# Reading a minibinder's interface with an MBL fold metallo-hydrolase

The target is an MBL fold metallo-hydrolase from the Terrabacteria group.

Target sequence: MSDRREELRTPHPPASAEFGHVVPGGPAHRYPPSGPVDVRKFTVGRYDNNVYVLASGGQALIVDGAAEPARIISEAEGLDVVGIVQTHGHHDHVGALHALVEMLDVPVLAHPGDPMPVAAEVLRDGQRLVVGSAVIEVLHTPGHTPGSVCFHVEGFLVSGDTLFPGGPGNTRGDRTDFDRIMESLDRLFRLPDETRVLPGHGLDTTLARERPYLEVWRARGW

Starting binder: SFFVYMQPIISKLLDLDKPEEEVLKNLLEELEKRGITDEDLIEEIVEYAEDYLMAYRIVKRNR

Modelled complex:
Amino acid sequence: MSDRREELRTPHPPASAEFGHVVPGGPAHRYPPSGPVDVRKFTVGRYDNNVYVLASGGQALIVDGAAEPARIISEAEGLDVVGIVQTHGHHDHVGALHALVEMLDVPVLAHPGDPMPVAAEVLRDGQRLVVGSAVIEVLHTPGHTPGSVCFHVEGFLVSGDTLFPGGPGNTRGDRTDFDRIMESLDRLFRLPDETRVLPGHGLDTTLARERPYLEVWRARGW
Amino acid sequence: SFFVYMQPIISKLLDLDKPEEEVLKNLLEELEKRGITDEDLIEEIVEYAEDYLMAYRIVKRNR
Repeated sequence: MSDRREELRTPHPPASAEFGHVVPGGPAHRYPPSGPVDVRKFTVGRYDNNVYVLASGGQALIVDGAAEPARIISEAEGLDVVGIVQTHGHHDHVGALHALVEMLDVPVLAHPGDPMPVAAEVLRDGQRLVVGSAVIEVLHTPGHTPGSVCFHVEGFLVSGDTLFPGGPGNTRGDRTDFDRIMESLDRLFRLPDETRVLPGHGLDTTLARERPYLEVWRARGW
Repeated sequence: SFFVYMQPIISKLLDLDKPEEEVLKNLLEELEKRGITDEDLIEEIVEYAEDYLMAYRIVKRNR
């Protein structure tokens, strides 16, 4: 629902091993390795939330405990899950957190700008999270929510609801939040062009594919 | 949603040592005793409970 605007934009790249095309309830997509990290993508819940598992050296982080804790646990089976990290605090992204904390007994980490339904350790801009041999950088990218973050690891940007194919995340007509998300995008677009953008809903994109439209979005105001 | 904040209460009602059918039956009885009669809410609670029980089984088989 909140992403209907995104579906009316430019065509997505075709489905391929690099572009994370998954169907609801379908098999997880496994990306080709990029540096030390192994990424899996699948969808859960009534809002088709994308959940990512970031793995390296047998350790893993779960990105967004959104829904269906059983599915999330099964996709991380065989890995040493060391934490659950949240892109933001909207209700559709947090619905499995209570069950996951009880079942896995691992920390939840989130930016304090967004309340969480469970106790959470703090994520801060520029923080580095170590998973096996991978180093994941936290980027605070407010606008969609005050506590929105992205996770950058070589070749991948897990963007939550900050950047989608065809535009920024919804700021619900609030001009201040729109200006804020555009400032956040300016920071993200300093990353290498080939960076794969893995959003909280729907298909992937790259910074290269989206860069030509940044000023179009800024002028459009949404 | 408000439902997310009900989840800790729901999980406490699930006796993980019992067969799933018995756990779900007891859950429905507890919801009735507490005056929860909204069919859409009951369906959401039951779906959560079923998934919670499945998650527990996966974790238990790996220990």

Every structure and binding outcome here is a computed prediction, not an assay measurement.

## Binder helices 1 and 3

What happens when the starting binder, our baseline, takes the swaps Tyr5 to Ala and Ile58 to Gln?

Result: Computed binding goes down. Ile58 lies against target Ala70, Ile73 and Glu77, whereas the more polar Gln keeps only Ile73. Binder Arg61 and Asn62 also lose their links to target Glu77, although binder Glu44 gains contact with target Arg46. Position 5 has no lasting contact either way, which suggests, without proving, that the cost arises at 58.

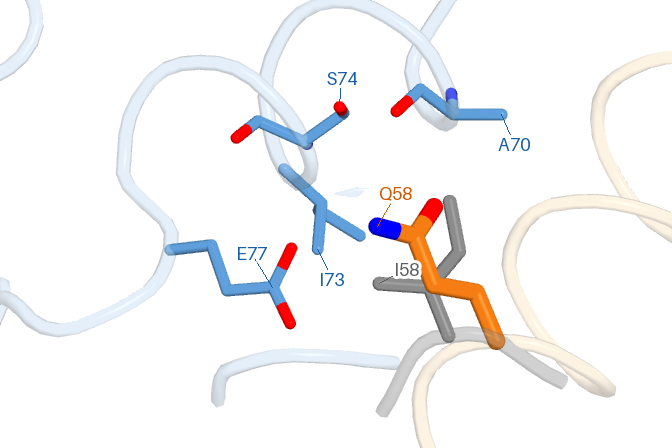
Ile58 to Gln, with the old side chain gray, the new one orange, and target Ala70, Ile73, Ser74 and Glu77 blue. Here and below, any dashes link polar atoms that lie close in one sampled model; only those that persist from model to model count as bonds in the text.

How does the binder fare with Tyr5 to Leu and Tyr48 to Asn?

Result: Predicted binding is sharply reduced, and the mutant cannot be placed reliably on the target. Tyr48 only grazes target Gly95, His98 and Ala99, so contacts explain little. Either tyrosine might support the binder's own fold.

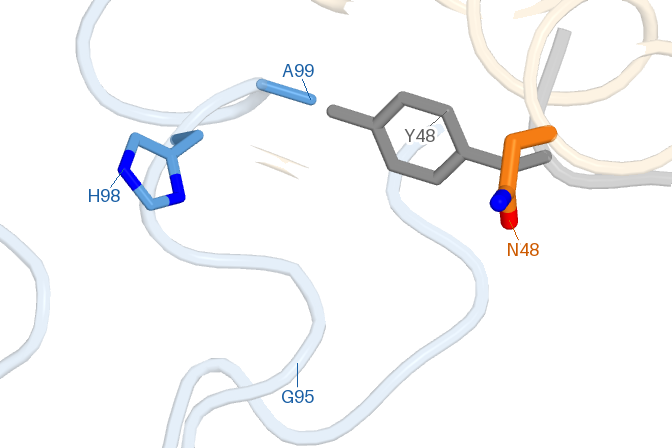
Tyr48 to Asn beside target Gly95, His98 and Ala99.

What does Gln7 to Asp do in binder helix 1?

Result: It is predicted to destabilize the complex greatly, leaving no trustworthy bound arrangement. Gln7 hydrogen-bonds to the backbone of target Gly95 and rests against target His98. Asp is shorter, negatively charged and without an amide to donate a hydrogen bond, so it probably cannot keep that link.

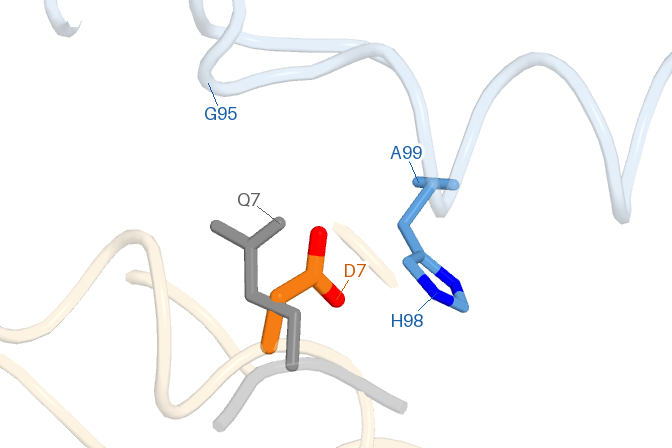
Gln7 to Asp near target Gly95, His98 and Ala99.

And Phe3 to Leu, in the same helix?

Result: Predicted binding is improved, and this mutant becomes the baseline. Neither side chain stays in touch with the target, so the contacts do not explain the gain.

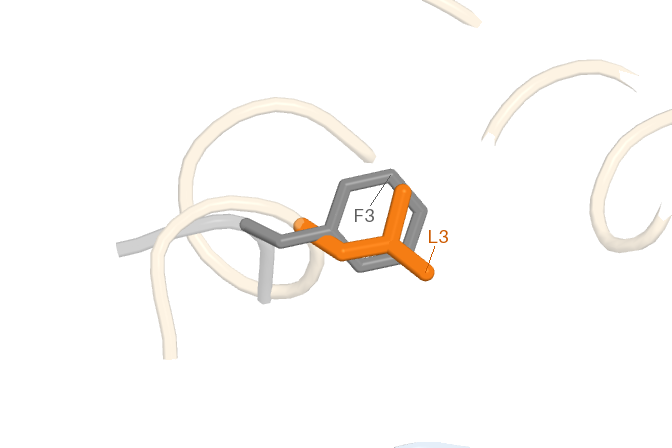
Phe3 to Leu, with no target residue near enough to draw.

## Around target Ala70 and His98

What follows from pairing Glu44 to Asp with Ala55 to Phe in binder helix 3?

Result: Computed binding goes down steeply, and the binder's placement becomes uncertain. Glu44 only brushes target Arg46, while the methyl group of Ala55 nestles among target Pro69, Ala70 and Met103. A phenyl ring may well not fit there, though the pairing prevents firm blame.

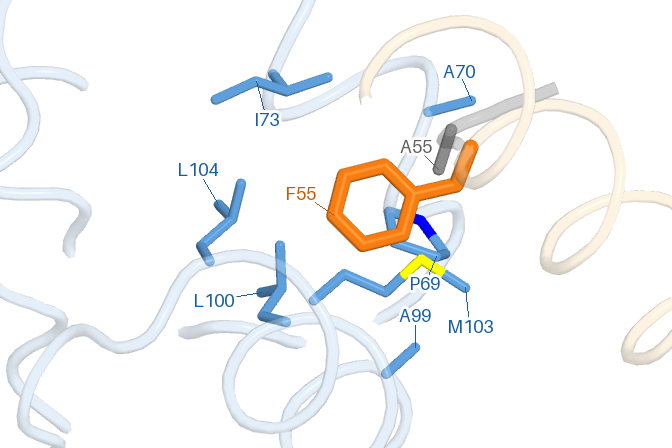
Ala55 to Phe among target residues including Pro69, Ala70, Ile73 and Met103.

What if the binder carries Val4 to Ala and Pro8 to His?

Result: The mutant is far inferior by the score and has no dependable docking. In the baseline, Val4 meets target Pro117 and Pro8 meets target His98. Ala offers less nonpolar surface, and His puts a larger, polar ring where compact proline sat. Either could loosen helix 1's hold.

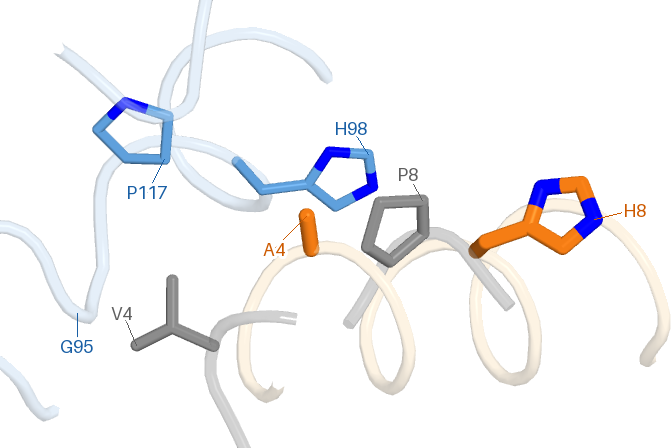
Val4 to Ala and Pro8 to His, overlaid on the baseline's pose, with target Gly95, His98 and Pro117.

Where do Ala55 to Ser and Asn62 to Phe take the binder?

Result: Predicted binding is reduced. Ser55 adds a hydrogen bond to the backbone of target Ala70 and still touches target Met103, but gives up target Pro69. Phe62 leans on target Glu77 without the hydrogen bond that Asn supplied. A new hydrogen bond thus need not mean a net gain, though the two effects cannot be separated.

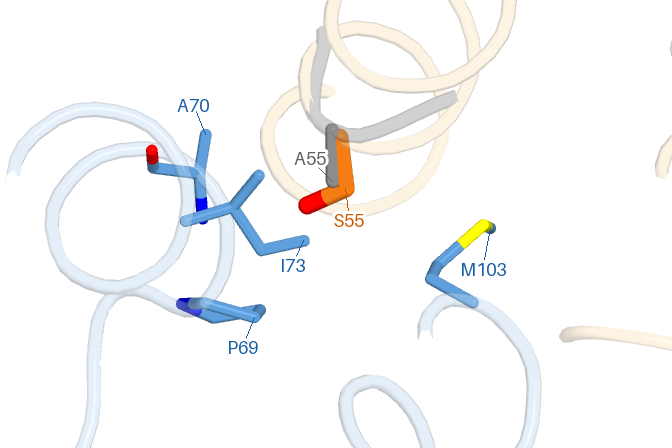
Ala55 to Ser beside target Pro69, Ala70, Ile73 and Met103.

What about binder Pro8 to His, now with Ile58 to Tyr?

Result: The pair is predicted to destabilize the complex severely, and no convincing bound model emerges. Pro8 sits against target His98, and Ile58 against target Ala70 and Ile73. Aromatic rings may crowd either spot. Both His8 mutants fare badly, but each carries a second swap.

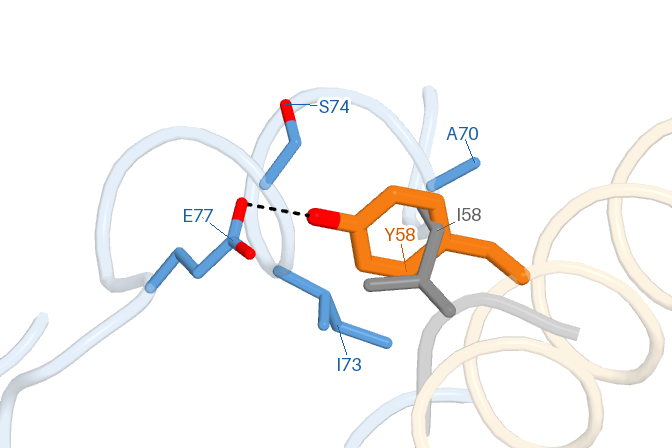
Ile58 to Tyr near target Ala70, Ile73, Ser74 and Glu77.

How does the binder respond to Gln7 to Tyr?

Result: Computed binding goes down. Tyr touches target Gly95 but loses Gln's backbone hydrogen bond and its contact with target His98. Binder Val4 gains target His91, and binder Tyr5 gains target Met116 and Pro117. Meanwhile, binder Asp51 loses its hydrogen bond to target Ala70, and binder Ala55 leaves target Met103. Together, the Asp and Tyr mutants suggest that Gln's reach and amide suit this site.

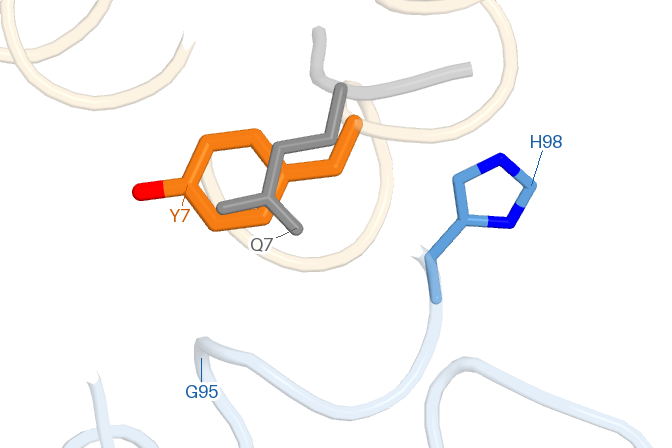
Gln7 to Tyr with target Gly95 and His98.

## The binder's N-terminal stretch and helix 3

What comes of two lysines in the binder, Phe2 to Lys and Glu50 to Lys?

Result: The mutant is superior by the score, and both swaps join the baseline. Neither position holds a target contact before or after. Added positive charge might complement target Glu68, Glu77 and Glu102 from a distance, but that is conjecture.

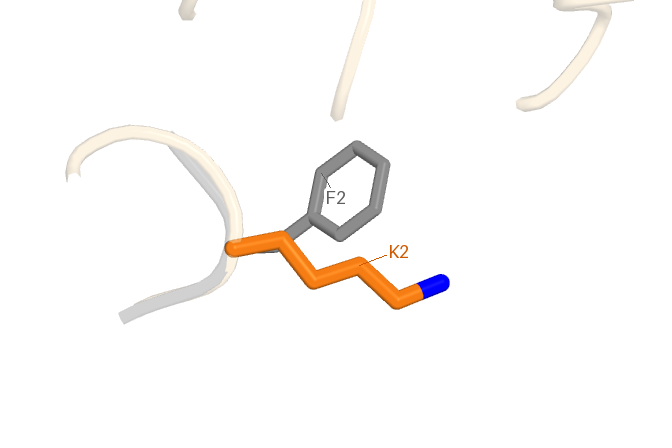
Phe2 to Lys, with no target residue within drawing range.

What is the effect of binder Pro8 to Ile with Val59 to Ser?

Result: Predicted binding is greatly reduced. Ile8 still meets target His98, but small, polar Ser59 only skims target Ile73, where Val was seated, and Met103. Binder Gln7 loses target His98, binder Tyr52 loses its hydrogen bond to target Glu102, and binder Ala55 loses target Met103. Although binder Ile58 gains target Ser74, the disturbance appears to span both helices.

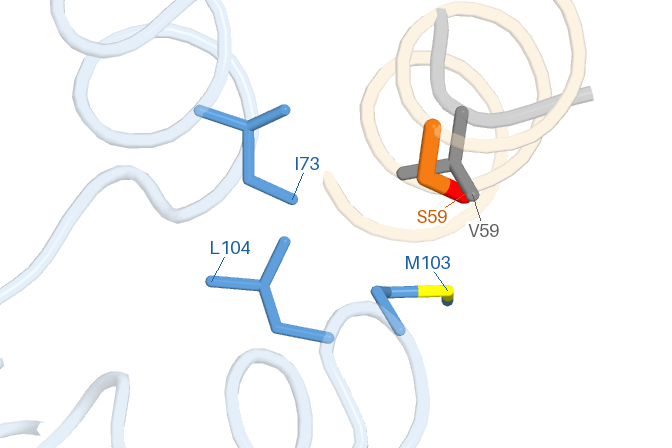
Val59 to Ser beside target Ile73, Met103 and Leu104.

How do Tyr56 to Ile and Ile58 to Arg play out on binder helix 3?

Result: Computed binding goes far down, with no reliable placement. Tyr56 covers target Met103, and Ile58 contacts target Ala70, Ile73 and Glu77. Arg could in principle pair with that glutamate, but its charge may suit the nonpolar patch poorly, and Ile56 may lack Tyr's reach.

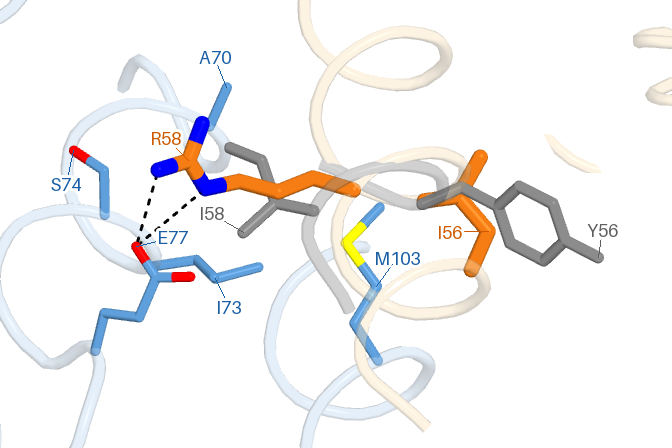
Tyr56 to Ile and Ile58 to Arg with target Ala70, Ile73, Ser74, Glu77 and Met103.

What should we expect from Ala55 to Ile and Arg61 to Tyr in that helix?

Result: This mutant is markedly inferior by the score, and its bound position is unresolved. Branched Ile probably crowds target Pro69, Ala70 and Met103, which surround Ala55. Neutral Tyr also cannot replace Arg61's salt bridge to target Glu77. Either swap could be responsible.

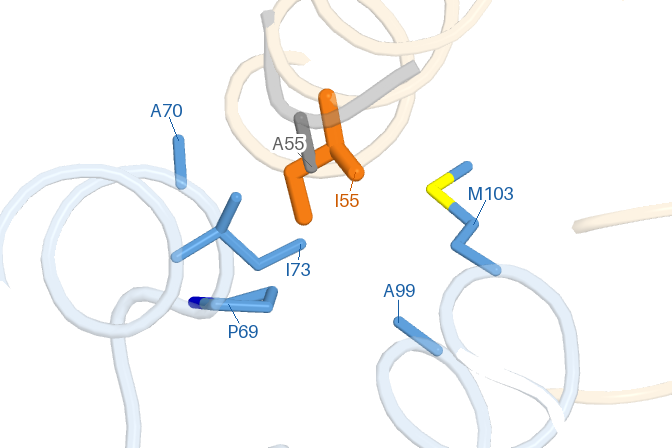
Ala55 to Ile among target Pro69, Ala70, Ile73, Ala99 and Met103.

## Along binder helix 1

What does the binder make of Leu13 to Ile?

Result: Predicted binding is essentially unchanged, and the baseline keeps Leu13. The two side chains are similar in size and hydrophobicity, and neither has a persistent target contact.

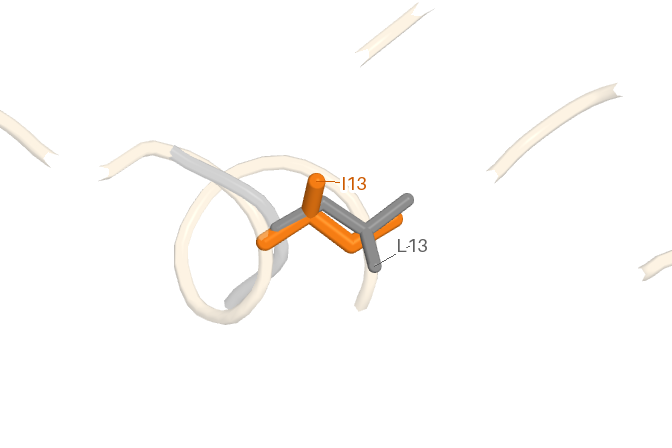
Leu13 to Ile, with no target residue close enough to show.

And what of binder Val4 to Ile with Ile9 to Glu?

Result: The pair is predicted to stabilize the complex, and both swaps are kept. Ile4, one carbon larger than Val, retains target Pro117 and also reaches target His91. Position 9 has no regular contact in either form. The extra packing is a plausible cause, but Glu9 may contribute.

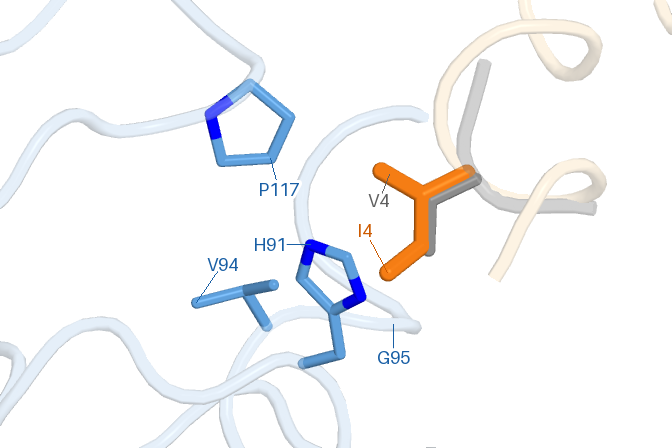
Val4 to Ile beside target His91, Val94, Gly95 and Pro117.

## The whole interface

The best design combines Phe2 to Lys, Phe3 to Leu, Val4 to Ile, Ile9 to Glu and Glu50 to Lys. Its predicted binding is greatly improved over the start, and its interface is modelled with confidence.

Final binder: SKLIYMQPEISKLLDLDKPEEEVLKNLLEELEKRGITDEDLIEEIVEYAKDYLMAYRIVKRNR

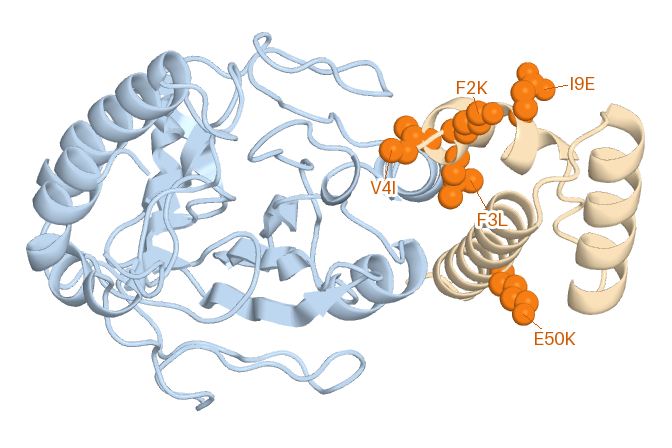
The final complex, with the target pale blue, the binder pale orange and side chains that differ from the start as orange spheres.

So what does this target want? On binder helix 1, the predictions favor a nonpolar Ile4 against target His91 and Pro117, and the amide of Gln7 at the backbone of target Gly95. Compact Pro8 and hydrogen-bonding Ser11 engage target His98.

On helix 3, they favor a small Ala55 amid hydrophobic Met54, Tyr56, Ile58 and Val59, together covering target Pro69, Ala70, Ile73 and Met103, with binder Tyr48 against target Ala99. Binder Glu47 and Arg61 form salt bridges with target Arg46 and Glu77, respectively. Binder Asp51 hydrogen-bonds to the backbone of target Ala70, despite the like charge of target Glu68 nearby, and binder Tyr52 to target Glu102. Binder positions 11, 47, 51, 52 and 54 are never swapped, so their roles rest on modelled contacts alone.

The predictions argue against Asp or Tyr at binder position 7. Less firmly, since the evidence comes from paired swaps, they discourage bulk at 55, polar or bulky replacements at 58, Ser at 59, and giving up Pro8, Tyr48, Tyr56 or Arg61. They favor preserving this contact face while exploring the positions around it.